The target was a TonB C-terminal domain-containing protein from Candidatus Desantisbacteria, and the sequence used may represent a single domain of it. The site combined a largely hydrophobic face of β-strands, edged by basic residues, with neighboring loops and a short helical segment flanked by acidic side chains.

Target sequence: MGEAGGKGMTEQAEEEIIADVSDLDSPIRVIKYIGVECPFLSYKGMKGLILLKILIDGDGNPVRIEIIRNDLEQFPSFSENAIKAVRKWQFSKPMINNSPVCVWYILPIRFKG

Starting minibinder, 68 residues: QIQPFDLVIHPSESTDRVNVYLIPKDEGYGPTKFLRFIFSEETMEKIRDELEGIEDYNEAVKFLKANQ

A model of the two together, with the target as the first chain:
């Protein structure tokens, strides 16, 4: 795998200068998390995959969250609960050549009946 | 014994590389374990048909590692 040049942390999400996860010095890890609350009927036969695309800033904070796949879109509480939880997470700091960068990270979340 | 999985192919927005995710279906709810592989577009074109025919997660992992 090649590395992108180390420009340091991009200063703002609105500029969209964002590294790729494959170029990071170390893989992204979840440092602090809270669980995703299931809607009360999710266990009873509802299942699917939700993919969140999370913009992580140089401090490890999730600053943008987009849904790129939602197998349960007819029941919005699944994705709403997932996003609510992830907004409270802390990730490891994305670094290239020891300098913080912003990065898009894809997080799969499975709901299984 | 087949371990079913989801295969997700997602081009990188910031590079010319393609992300390939293998996401086993036997995980519980919430954040789930997965593996991510990175390939050039050229390599993806060569391996896509064979990859999409693999039904077993562990076989898919071995296949992708062999093509990295």

Every structure and binding outcome described here was predicted by computation, and none was measured. Each variant was built on, and compared with, the best design up to that point, called the baseline. Mutations were always in the binder, and the partners listed for a binder residue belong to the target.

D6I replaced a first-strand aspartate that lay against the target's Leu49 and formed salt bridges with Arg69 and Arg110. The variant was a far poorer predicted binder. It could not be placed reliably on the target, which suggested that pairing with the arginines helped anchor the complex.

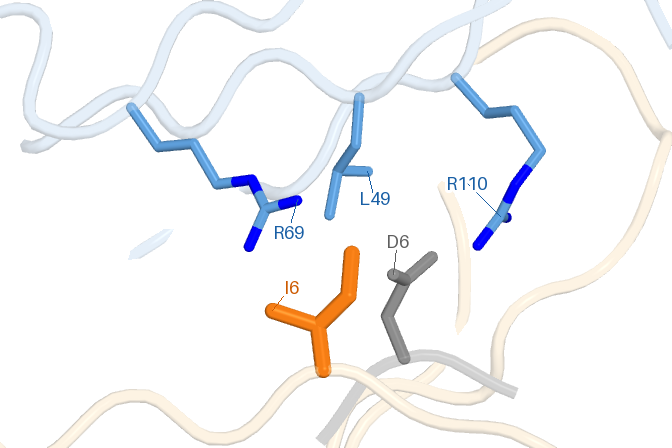
D6I, with the old side chain in gray, the new one in orange, and target residues Leu49, Arg69 and Arg110 in blue. Dashes in these pictures mark polar contacts in a single prediction; some don't hold up in repeat predictions, and the text doesn't count them.

Y29S+G30L altered a binder loop in which Tyr29 touched Cys38 and Phe111, while Gly30 shared a main-chain hydrogen bond with Arg110. The modelled interface improved, and this became the baseline. Ser29 had no lasting partner, but Leu30 settled against Gly35, Val36 and Trp89. The binder's Pro31 reached Val30, and its Thr32 traded some earlier contacts for hydrogen bonds to the backbone of Pro108 and Arg110. Better coverage of a hydrophobic patch plausibly helped, though neither mutation was tested alone.

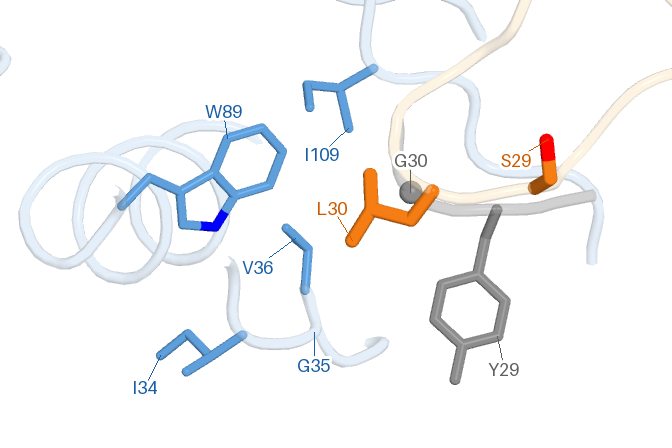
Y29S+G30L, with the earlier binder superimposed on the variant's pose, beside target Gly35, Val36 and Trp89.

I38T changed a third-strand isoleucine resting on Ser22. It outperformed the baseline in silico by a wide margin and was carried forward. Thr38 kept that contact, while new hydrogen bonds joined the binder's Ser14 to the backbone of Ile18 and its Asn19 to Asp20. A small, neutral, polar side chain probably let the binder sit more comfortably along this polar edge.

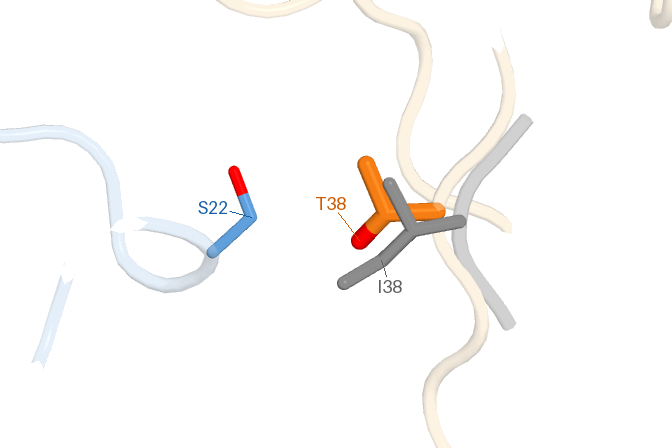
I38T next to target Ser22.

V8I+L30F enlarged Val8, which touched Leu51, and Leu30, which now lay against Gly35 and Trp89 and hydrogen-bonded through its backbone to Tyr33. Predicted binding was essentially unchanged, so the baseline stood. Ile8 additionally reached Arg69, and Phe30 spread over Tyr33, Gly35, Val36 and Trp89. The extra bulk seemed to be tolerated without net benefit.

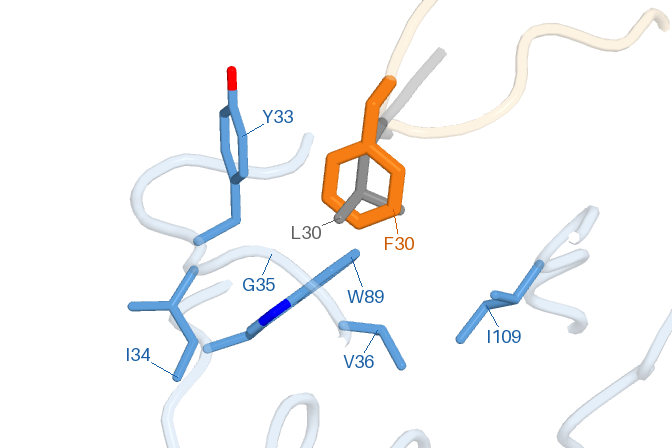
L30F among target Tyr33, Gly35, Val36 and Trp89.

I23E placed a carboxylate in the second strand, where isoleucine had contacted Leu49 and Pro108 and made a backbone hydrogen bond to Arg110. The modelled interface deteriorated sharply. No dependable arrangement of the complex emerged, probably because burying a charge against this hydrophobic surface was too costly.

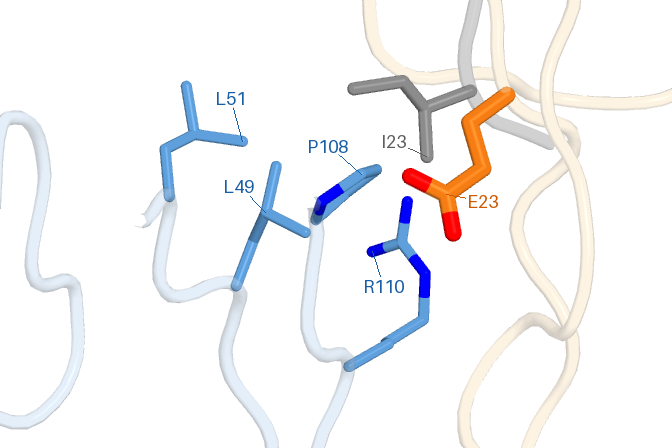
I23E, superimposed on the earlier design's pose, with target Leu49, Leu51, Pro108 and Arg110.

Y21R exchanged a tyrosine on the same strand that lay against Ile106. This variant greatly underperformed in silico. The binder adopted a different pose, with Arg21 forming salt bridges to Glu16 and Asp57. The aromatic ring had presumably helped hold the original orientation.

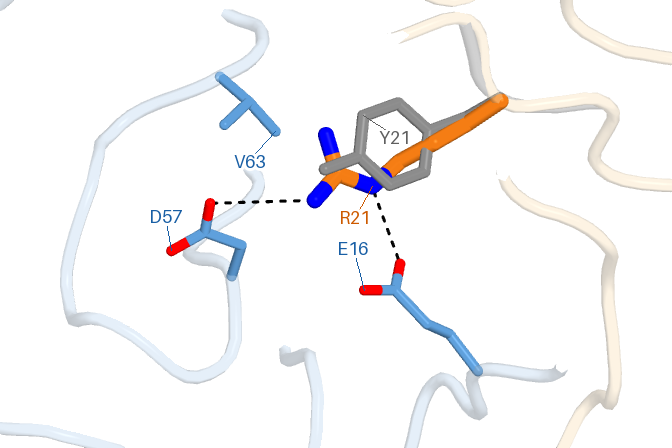
Y21R, with the earlier binder overlaid on the variant's pose, near target Glu16, Asp57 and Val63.

D26Q+R36N changed a loop aspartate with no regular partner and a third-strand arginine that leaned on Val21. The result was a much poorer predicted binder. Asn36 only grazed Val21, although the Gln26 backbone bonded to Lys112 and the binder's Glu13 met Trp104. Losing the arginine's reach was a plausible cause, but the two mutations were not separated.

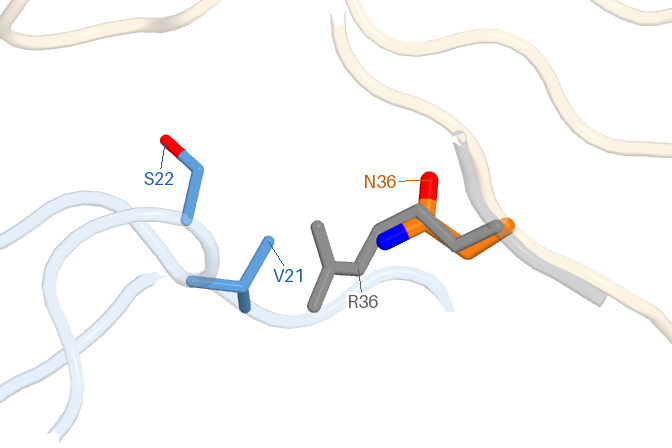
R36N beside target Val21 and Ser22.

G28F added a ring to a loop glycine that just brushed Lys112. The modelled interface held level, and the mutation was not kept. Phe28 lay across Arg110, Phe111 and Lys112, and the binder's Leu30 gained Ile109. The contacts did not explain why this brought no advantage.

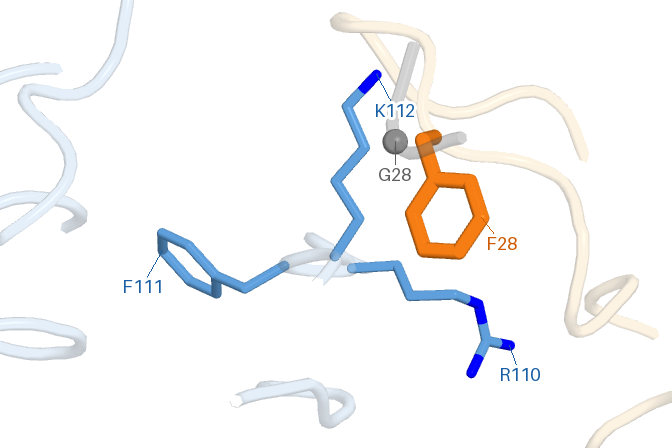
G28F with target Arg110, Phe111 and Lys112.

T38E replaced the threonine resting on Ser22. Predicted binding fell steeply. Glu38 touched and hydrogen-bonded to Ser22, but its charge came close to Asp20, and the binder's Ser14 lost its bond to Ile18. Repulsion was the likely cause: this position appeared to suit polarity without negative charge.

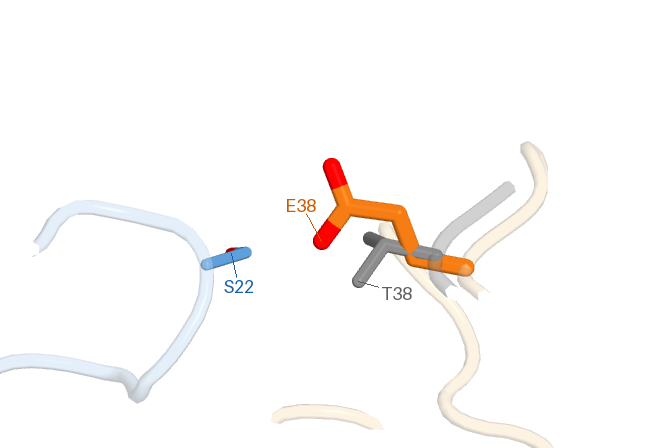
T38E alongside target Ser22.

R17Y removed a second-strand arginine that hydrogen-bonded to Ser22 and formed a salt bridge with Asp23. The variant underperformed in silico. Tyr17 found no stable contact, consistent with a neutral ring being unable to replace the charge pair.

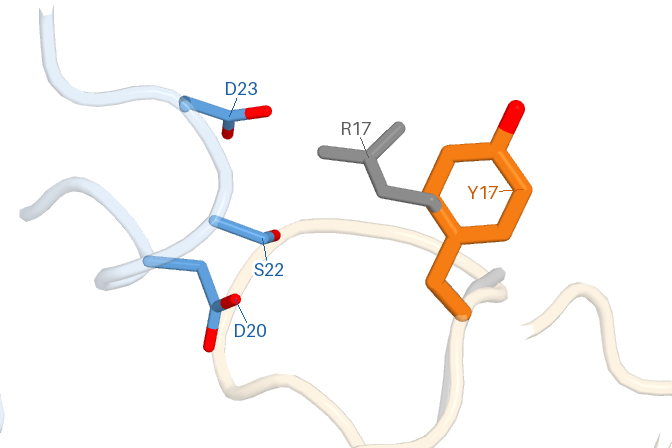
R17Y near target Asp20, Ser22 and Asp23.

N19H changed a nearby asparagine that hydrogen-bonded to Asp20. It gave a better predicted binder, which became the baseline. His19 preserved the bond and also rested on Val21, while the binder's His10 gained contact with Ile106 and its Glu13 with Trp104. The imidazole apparently served both neighbors, offering a polar nitrogen to the acid and a ring surface to the valine.

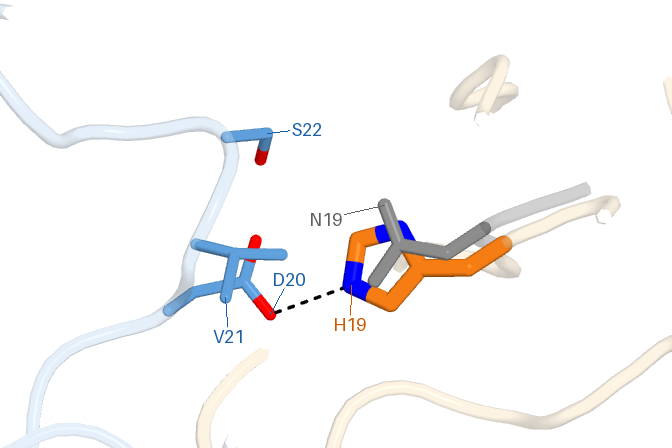
N19H with target Asp20, Val21 and Ser22.

K25E reversed the charge of a loop lysine lying along Arg110. In silico it performed about as well as the baseline and was not adopted. Glu25 still touched Arg110 but formed no salt bridge, and the binder's Pro31 lost contact with Trp89. Charge seemed to matter little here.

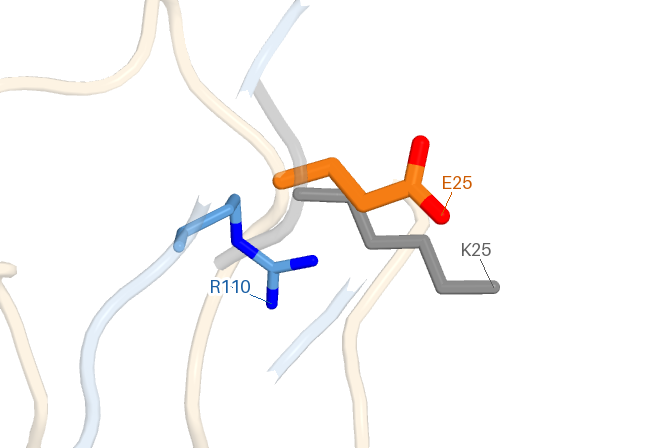
K25E next to target Arg110.

T32L replaced the loop threonine that touched Pro108 and hydrogen-bonded to the backbone of Pro108 and Arg110. The modelled interface deteriorated. Leu32 lay against both residues but had no hydroxyl to bond with them, a loss that new contacts from the binder's His10 and Glu27 apparently did not offset.

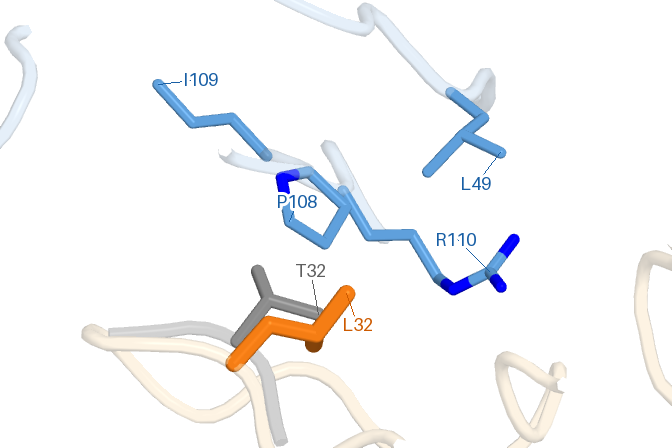
T32L among target Leu49, Pro108, Ile109 and Arg110.

G28Y+F34W enlarged Gly28, which skimmed Lys112, and Phe34, which sat on Pro108. Together they made a poorer predicted binder. Tyr28 met Arg110 and Lys112, and Trp34 added Tyr105, but the binder's Leu30 lost its hold on Tyr33 and its Thr32 lost the bond to Arg110. The larger rings may have displaced the loop between them, though neither could be blamed individually.

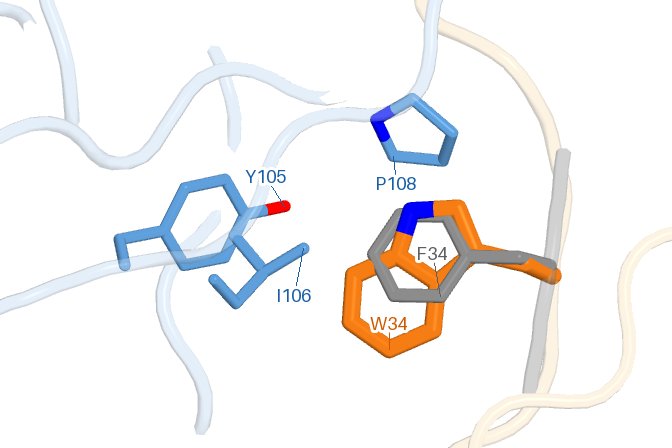
F34W beside target Tyr105, Ile106 and Pro108.

H19I substituted the histidine that bonded to Asp20 and touched Val21. It underperformed severely in silico. Ile19 made only glancing contact with either, although the binder's Ser14 picked up a bond to the Asp20 backbone. Since asparagine and histidine could both hydrogen-bond to the aspartate, that ability probably mattered more than hydrophobicity.

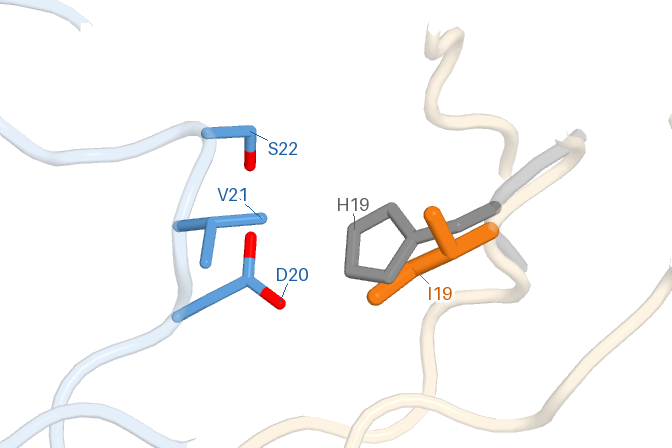
H19I with target Asp20, Val21 and Ser22.

T32F put an aromatic ring in place of the threonine bonded to the backbone of Pro108 and Arg110. Predicted binding weakened. Phe32 turned instead to Val30, Tyr33, Trp89 and Leu107, and the binder's Leu30 lost Tyr33 and Gly35. As with leucine, nonpolar contact seemed an inadequate substitute for the hydroxyl.

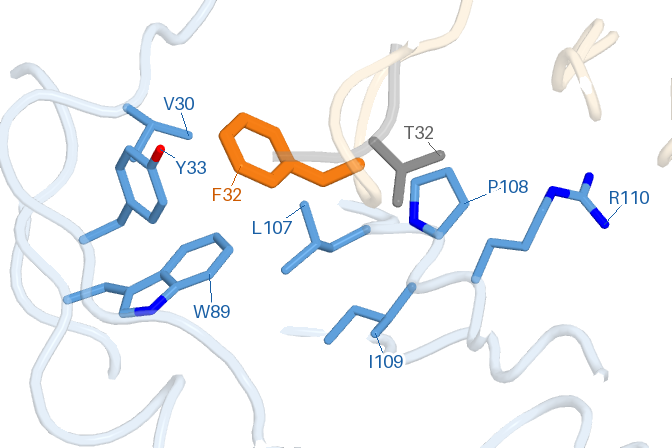
T32F among target Val30, Tyr33, Trp89, Leu107 and Pro108.

P31W replaced the loop proline nestled against Val30, Tyr33 and Trp89. The modelled interface deteriorated greatly. Trp31 retained those partners and added Leu107, but the binder's Leu30 lost its Tyr33 hydrogen bond and Trp89 contact, and its Thr32 switched to a main-chain bond with Pro108. Proline's compact, rigid ring had probably kept both neighbors in position.

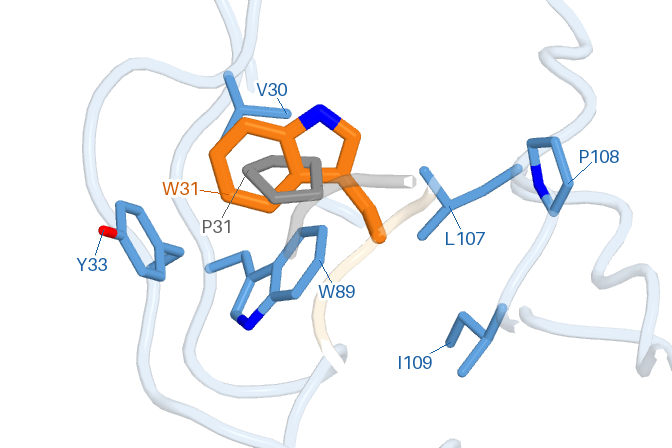
P31W near target Val30, Tyr33, Trp89 and Leu107.

The best design overall carried Y29S+G30L+I38T+N19H. It was a far better predicted binder than the starting design, and its interface was modelled with confidence.

Final sequence: QIQPFDLVIHPSESTDRVHVYLIPKDEGSLPTKFLRFTFSEETMEKIRDELEGIEDYNEAVKFLKANQ

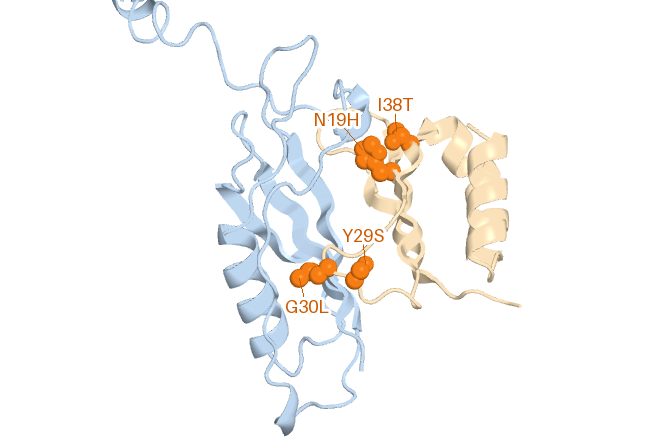
The final complex, with the target in pale blue, the binder in pale orange, and side chains that differ from the start as orange spheres.

Across the target's strands, the predictions favored a binder with an aromatic residue at position 21 against Ile106, an aliphatic one at 23 against Leu49 and Pro108, and an acid at 6 paired with Arg69 and Arg110. Along the target's Asp20 to Asp23 segment, they favored arginine at binder position 17, a hydrogen-bonding ring such as histidine at 19, a small neutral polar residue such as threonine at 38 and, less certainly, a long side chain at 36. In the binder's loop, they favored a hydrophobic residue at 30 (introduced together with serine at 29) and proline at 31 beside the target's Tyr33 and Trp89, with threonine at 32 bonding to the target's backbone.

The models disfavored charged replacements at binder positions 21 and 23, an acid at 38, loss of the polar partners at 6, 17 and 19, and bulky hydrophobic groups at 31 and 32. Positions 25 and 28 each tolerated a lone substitution without gain, and extra contact was not in itself enough to improve predicted binding.